# A nanobody against a DUF1797 protein: tuning the interface

An aspartate on one of the target's helices stood out in this site, cradled by the backbone of the nanobody's CDR2 loop. The target was a DUF1797 family protein from Lactobacillales, possibly a single domain of it. All structures and outcomes here were computed, and none was checked by experiment.

Target sequence: MVDSKLKEIINRLAKTTEAEETNRTRRFARDGEDVCAVTYDPTTGSFTFEDLKRNESYEFDNIDLAAIEVFDIL

Starting nanobody: QVQLVESGGGSVQAGGSLRLSCAASGYTGSILGMAWFRQAPGKGDERVAVIAGLSGWTNYADSVKGRFTISQDNAKNTVYLQMNSLKPEDTALYYCASRSIFRRGPGYDNWGQGTQVTVSS

In silico complex, binder last:
């Protein structure tokens, strides 16, 4: 069973992969402050997860993995 | 540990079709994603298709879009690559890889040995 919060994150990231999408970054906030952002690059098929508090980033070629990183930080 | 075994490779004329299978065994419940890679003679590895285990999201290399389809059968722990409209350029060793839910960062945990696909003109 997939957590409803995780499912929402996946759905938001899936929008960034659509062919007509022009804004391919989604920001996620905790307590009113952005804590992370995910950007999809259609040329590589990869999601870049940015931890905005630690200034760290990770790349994933799988939407589920990027969504899990967002879920864990929120 | 997860083991991956590919099958379905062979020789085919240009324009033909092949269906590859990647059967997973072992601790398959830990798998979150699967991908197909290929290595042609004298070239580096190319990731040709990815399928995400939870969402079912798929993605393809530009070189195979519209011709190749990745799919999964969770009941059999098997992922497939349907390859249509094959070209001589598709000649390569095709192999699958799996990604564990426990892995942090990029990359794949387990790799198959591969199955040869040869497309003659």

Numbering runs sequentially along each chain, without an antibody scheme. The aspartate was target D64, which met binder A52, G53, L54 and S55. Nearby, binder W57 lay against target T17, Y40, F47, N62 and I63. Target D61 engaged the binder's framework R47 and CDR3 Y108, while target E69 paired with binder R104. Each trial edited the binder and was compared with the running best, initially this starting design.

## The loops facing D64 and E69

Trial 1, A52S + P106A, probably caused a large loss in predicted affinity. Binder A52 had rested against target D64, and P106 in CDR3 had only grazed target E59. The variant had no reliable pose. Serine adds a hydroxyl that needs a partner, and replacing proline loosens a loop, but the two effects could not be separated.

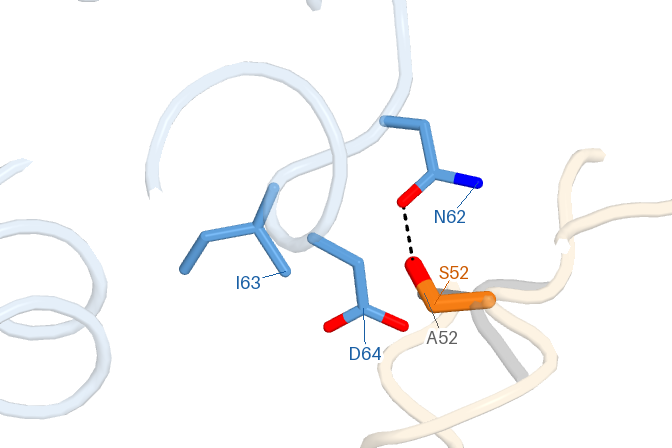
A52S beside target N62, I63 and D64, with the old side chain gray, the new one orange and target residues blue. Throughout, dashed lines are the polar contacts of just the one model drawn; the description keeps to bonds found in a majority of the models.

In trial 2, swapping R103V into the running best strengthened predicted binding. Neither arginine nor valine at this CDR3 position kept a steady contact with the target, so contacts did not explain the gain. A β-branched residue may have restrained the loop. R103V was carried forward.

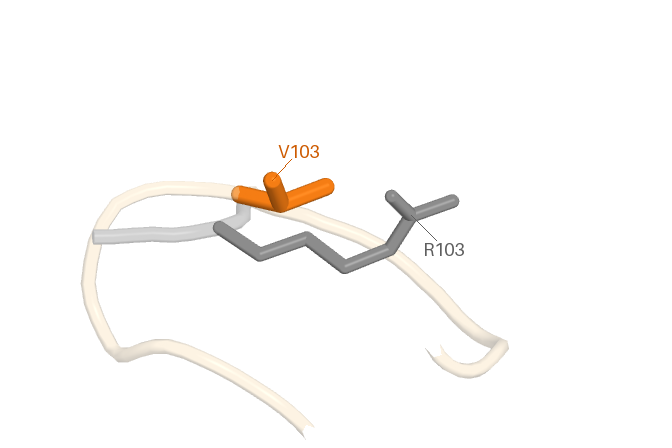
R103V, with no target residue close enough to be drawn.

Trial 3, G53R, was a loss for modelled binding. Both glycine and arginine made a backbone hydrogen bond to target D64, and the long cationic side chain added no contact despite the acid nearby. Glycine may simply have suited the bend of CDR2 better, and it was retained.

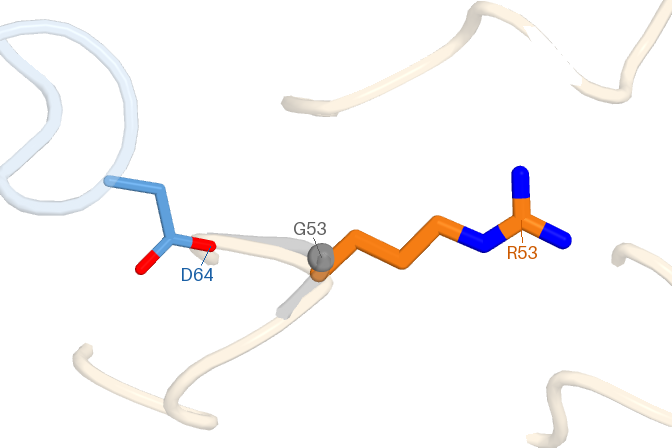
G53R beside target D64.

For R104Q, in trial 4, the predicted change in binding was a large decrease. Binder R104 had formed a salt bridge with target E69, whereas glutamine made no lasting contact. Glutamine can donate hydrogen bonds but is shorter and neutral, which suggested that this part of CDR3 needed charge and reach.

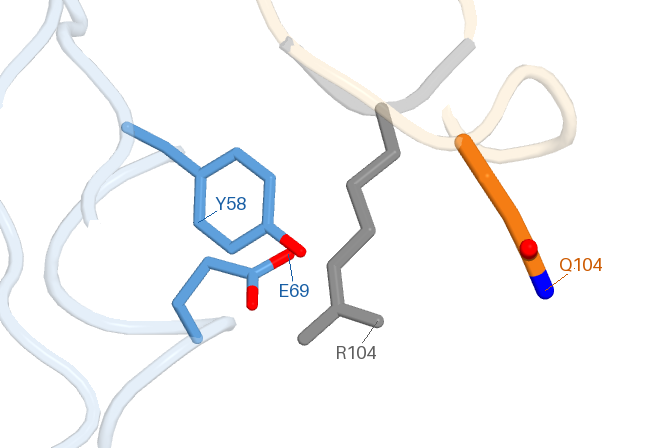
R104Q with target Y58 and E69.

## The D61 loop and the adjoining helix

After Y108L, in trial 5, the binder was predicted to hold the target far more loosely than the running best did. Binder Y108 had both leaned on target D61 and hydrogen-bonded to it; with leucine, no dependable pose emerged. Leucine offers neither a ring nor a hydroxyl, so hydrophobic bulk alone appeared insufficient beside this carboxylate.

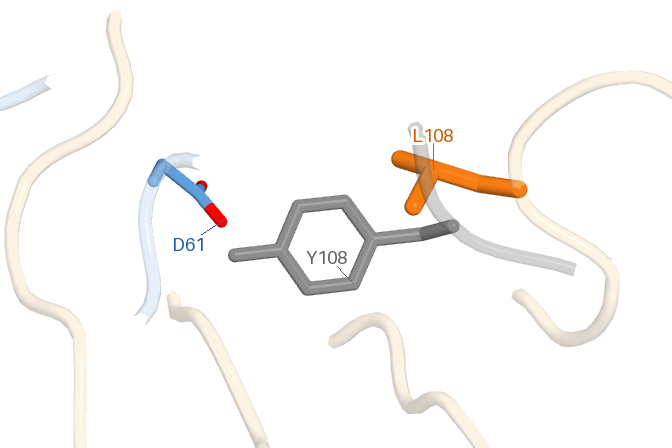
Y108L near target D61, with the variant laid onto the earlier pose.

The binder bearing P106M + Y108W, in trial 6, was expected to engage the target much less tightly. It could not be placed with confidence, leaving no clear replacement for P106's light touch on target E59 or Y108's bond to target D61. Tryptophan is aromatic and can donate a hydrogen bond, but its geometry differs from tyrosine's. Either edit could have contributed.

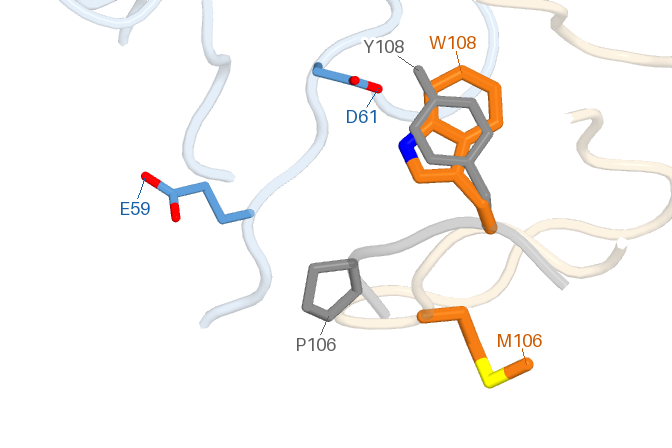
P106M + Y108W near target E59 and D61, with the variant laid onto the earlier pose.

Trial 7, A52H, read as a probable large loss in computed affinity. The methyl group of binder A52 had fitted against target D64, and the histidine variant yielded no trustworthy pose. An imidazole ring plausibly crowded the place where CDR2 closed around the aspartate.

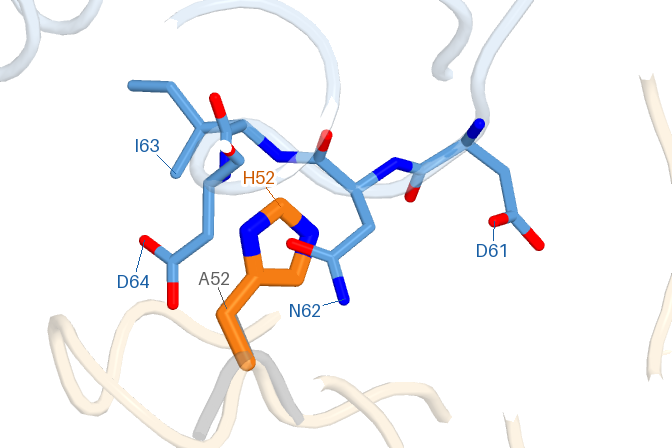
A52H near target D61, N62, I63 and D64, with the variant laid onto the earlier pose.

Introduced into the running best in trial 8, L32Y + Y108K severely impaired predicted binding. In that running best, CDR1 residue L32 touched target L65 and I68 and made a backbone hydrogen bond to target N62, while Y108 held target D61. The variant's pose was uncertain. Tyrosine may have been too bulky against the helix, or lysine a poor substitute for the ring despite its complementary charge.

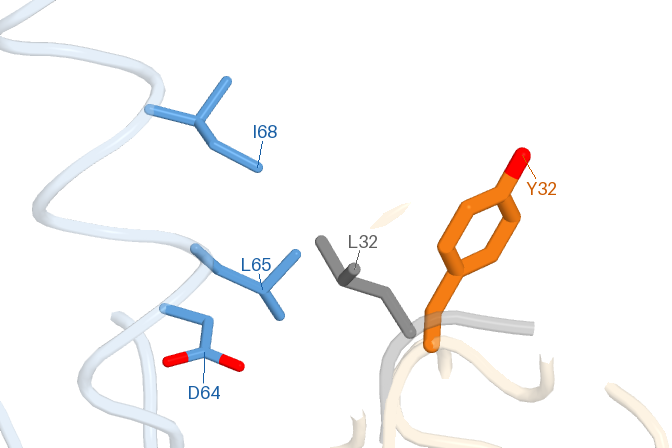
L32Y near target D64, L65 and I68, with the variant laid onto the earlier pose.

## CDR2 and the surface around I63

Trial 9, A52G, amounted to a large loss for modelled binding. Binder A52 had contacted target D64, and removing its methyl group left no convincing pose. Glycine may have opened a gap or made the backbone too mobile. Together with the histidine result, this suggested a close fit for alanine, with little tolerance in either direction.

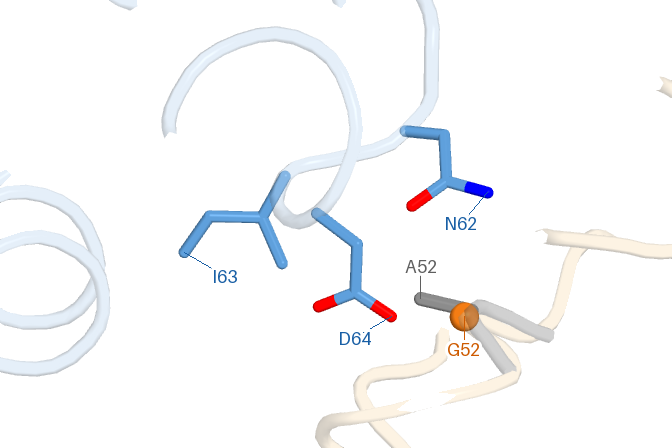
A52G beside target N62, I63 and D64.

With S55G, in trial 10, the computed change in binding was a steep decrease. Binder S55 had touched target I10 and hydrogen-bonded to target D64 through both backbone and side chain. The glycine variant had no well-defined pose. Glycine keeps the backbone amide but loses the hydroxyl, so the serine side chain probably helped secure the loop on the carboxylate.

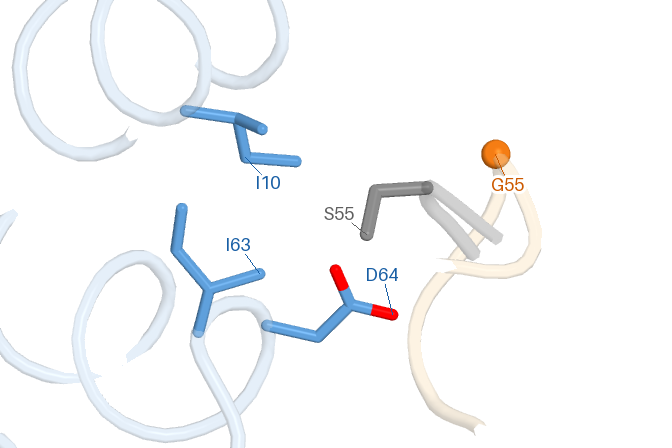
S55G near target I10, I63 and D64, with the variant laid onto the earlier pose.

After W57T, in trial 11, the predicted grip on the target was far looser than that of the running best. The indole of binder W57 had spread across target T17, Y40, F47, N62 and I63; the threonine variant could not be positioned reliably. A short, partly polar side chain was presumably unable to cover this broad, largely hydrophobic patch.

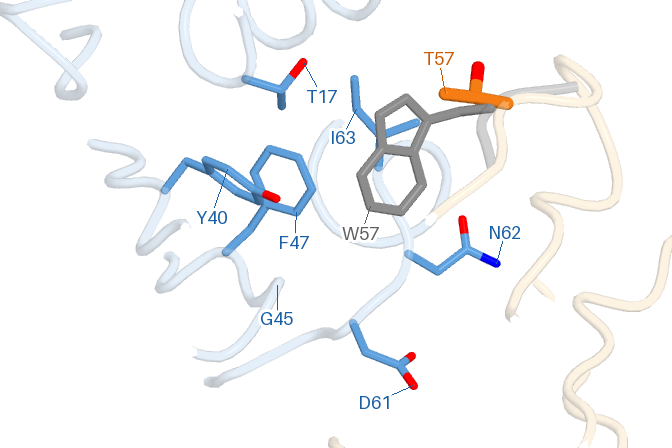
W57T near target T17, Y40, F47, N62 and I63, with the variant laid onto the earlier pose.

The binder bearing V50F, in trial 12, was modelled as engaging the target much less tightly. Binder V50 in CDR2 had only brushed target D61, and phenylalanine gave no credible pose. A light contact need not mean spare room: the ring may have crowded the target loop or neighbouring binder residues. The running best still carried only R103V.

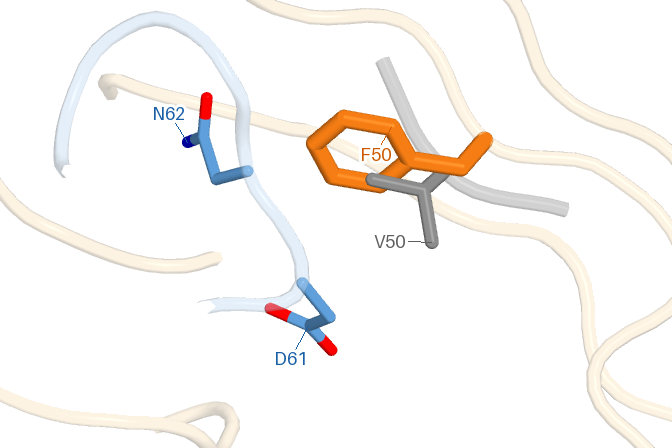
V50F beside target D61 and N62.

## The E59 strand and its surroundings

Trial 13, P106L, probably brought a gain in predicted affinity. Where proline had just reached target E59, leucine lay along target E59, F60 and D61. Its branched side chain seemed to fill space that proline had left open, since even acidic residues offer nonpolar carbon to rest against. Elsewhere, binder I101 took over from binder L32 in touching target I68. P106L was carried forward.

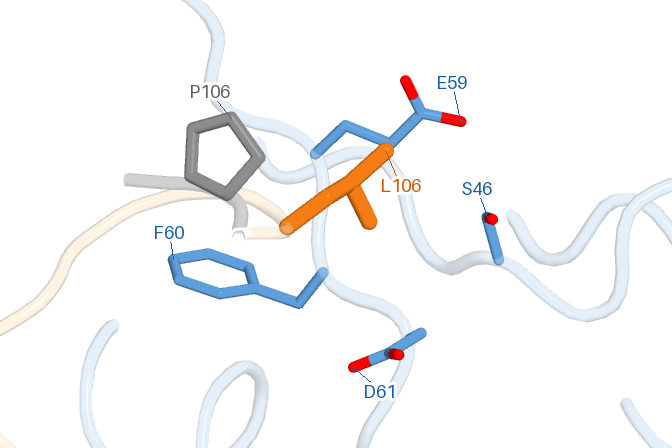
P106L with target S46, E59, F60 and D61.

In trial 14, adding L32A + R99K to the running best boosted predicted binding. Binder A32 kept leucine's backbone hydrogen bond to target N62 and its contact with target L65. In CDR3, K99 still touched L65, as arginine had, and added a salt bridge to target D61. Binder G105 also gained a backbone-to-backbone hydrogen bond with target E59. The smaller side chains may have let the loops settle closer, but neither edit was tested alone. Both were kept.

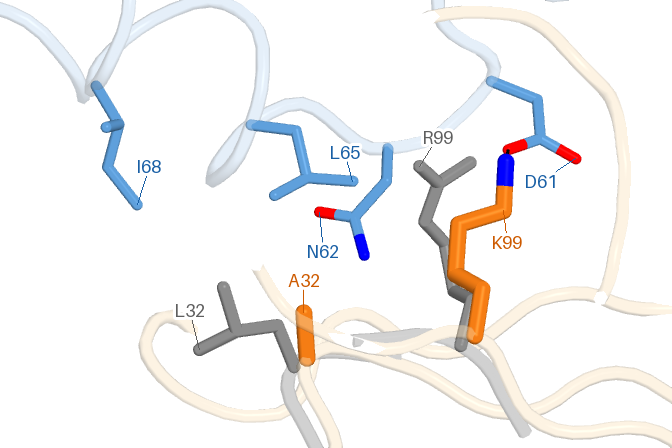
L32A + R99K with target D61, N62, L65 and I68.

Trial 15, N59S, was essentially a non-event for modelled binding. Binder N59 in CDR2 had skimmed target Y40 and G45, and serine skimmed only G45. So marginal a contact apparently contributed little, and the running best kept its asparagine.

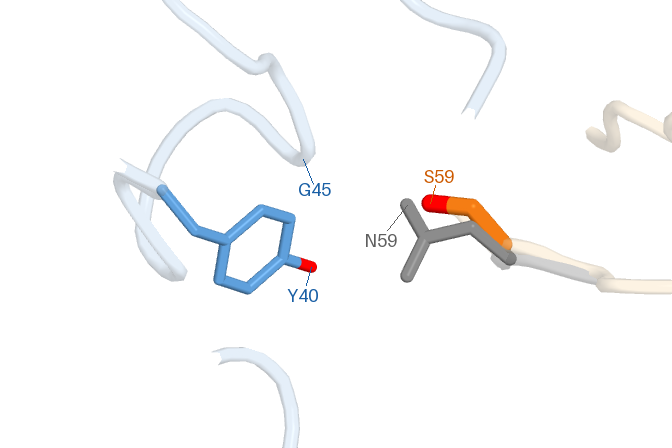
N59S beside target Y40 and G45.

For W57S + N59S, in trial 16, the predicted change in binding was a sharp decrease. Binder W57 had covered target T17, Y40, F47 and I63, with N59 near target Y40 and G45. The pose now shifted: binder S57 hydrogen-bonded to target R27 and touched both R27 and target L52, binder S59 also met L52, and binder S55 lost target I10. Because N59S alone had made little difference, losing the tryptophan was the likely cause, consistent with W57T.

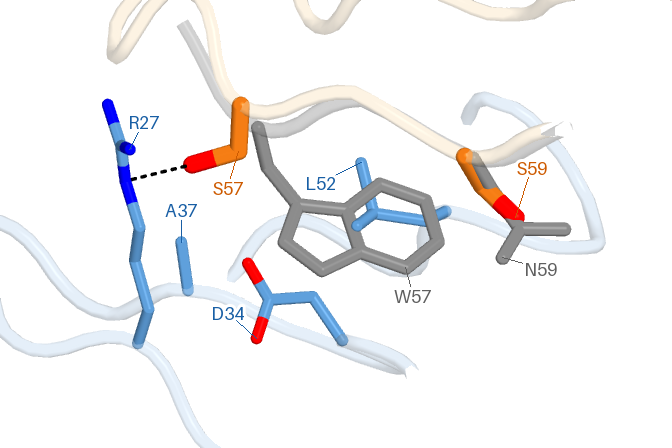
W57S + N59S with target R27, D34, A37 and L52, with the old binder laid onto the new pose.

After L106W, in trial 17, the binder was expected to hold on far more loosely than the running best. Binder L106 had fitted along target E59, F60 and D61, whereas the tryptophan variant had no reliable pose. The space that accommodated leucine was probably too small, or the wrong shape, for a rigid indole.

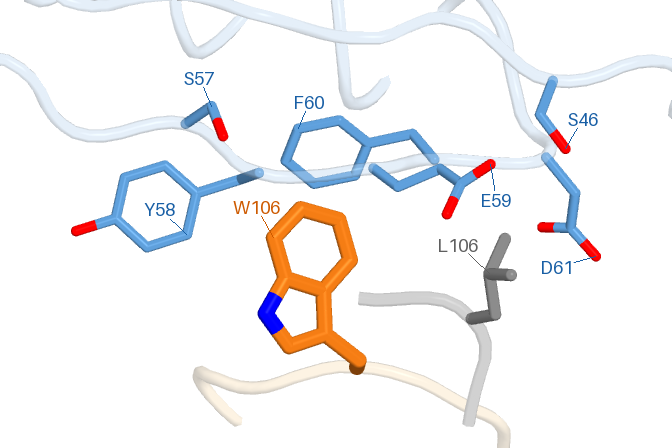
L106W near target Y58, E59, F60 and D61, with the variant laid onto the earlier pose.

## The interface as a whole

The best design overall carried L32A + R99K + R103V + P106L. It was predicted to bind far better than the starting nanobody, with a confidently modelled interface.

Final nanobody: QVQLVESGGGSVQAGGSLRLSCAASGYTGSIAGMAWFRQAPGKGDERVAVIAGLSGWTNYADSVKGRFTISQDNAKNTVYLQMNSLKPEDTALYYCASKSIFVRGLGYDNWGQGTQVTVSS

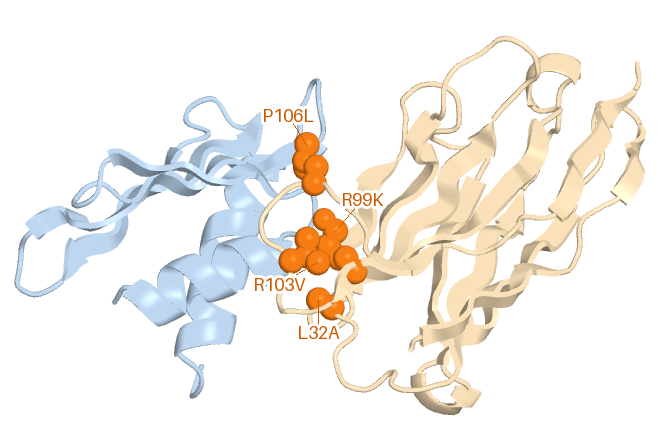
The final complex, with the target pale blue, the binder pale orange and side chains that differ from the start shown as orange spheres.

The predictions favored a compact CDR2 around target D64: alanine at binder position 52, glycine at 53 and serine at 55, with L54 adding a backbone hydrogen bond and touching target L6. They favored tryptophan at binder position 57 over the patch formed by target T17, Y40, F47 and I63.

The target's other acids were best met by well-placed charges and hydrogen-bond donors. Binder R104 paired with target E69 and rested against target Y58 and F60. Target D61 was held by binder Y108, K99 and the unedited R47, with K99 favored in combination with A32. Along target E59 to D61, a medium-sized leucine suited binder position 106. Valine was preferred to arginine at binder position 103 for reasons the contacts did not reveal, while position 59 accepted asparagine or serine.

The predictions argued against large rings at binder positions 50, 52 and 106, arginine at 53, glycine at 52 or 55, and small side chains at 57. They also argued against giving up the charge of R104 or the phenol ring of Y108.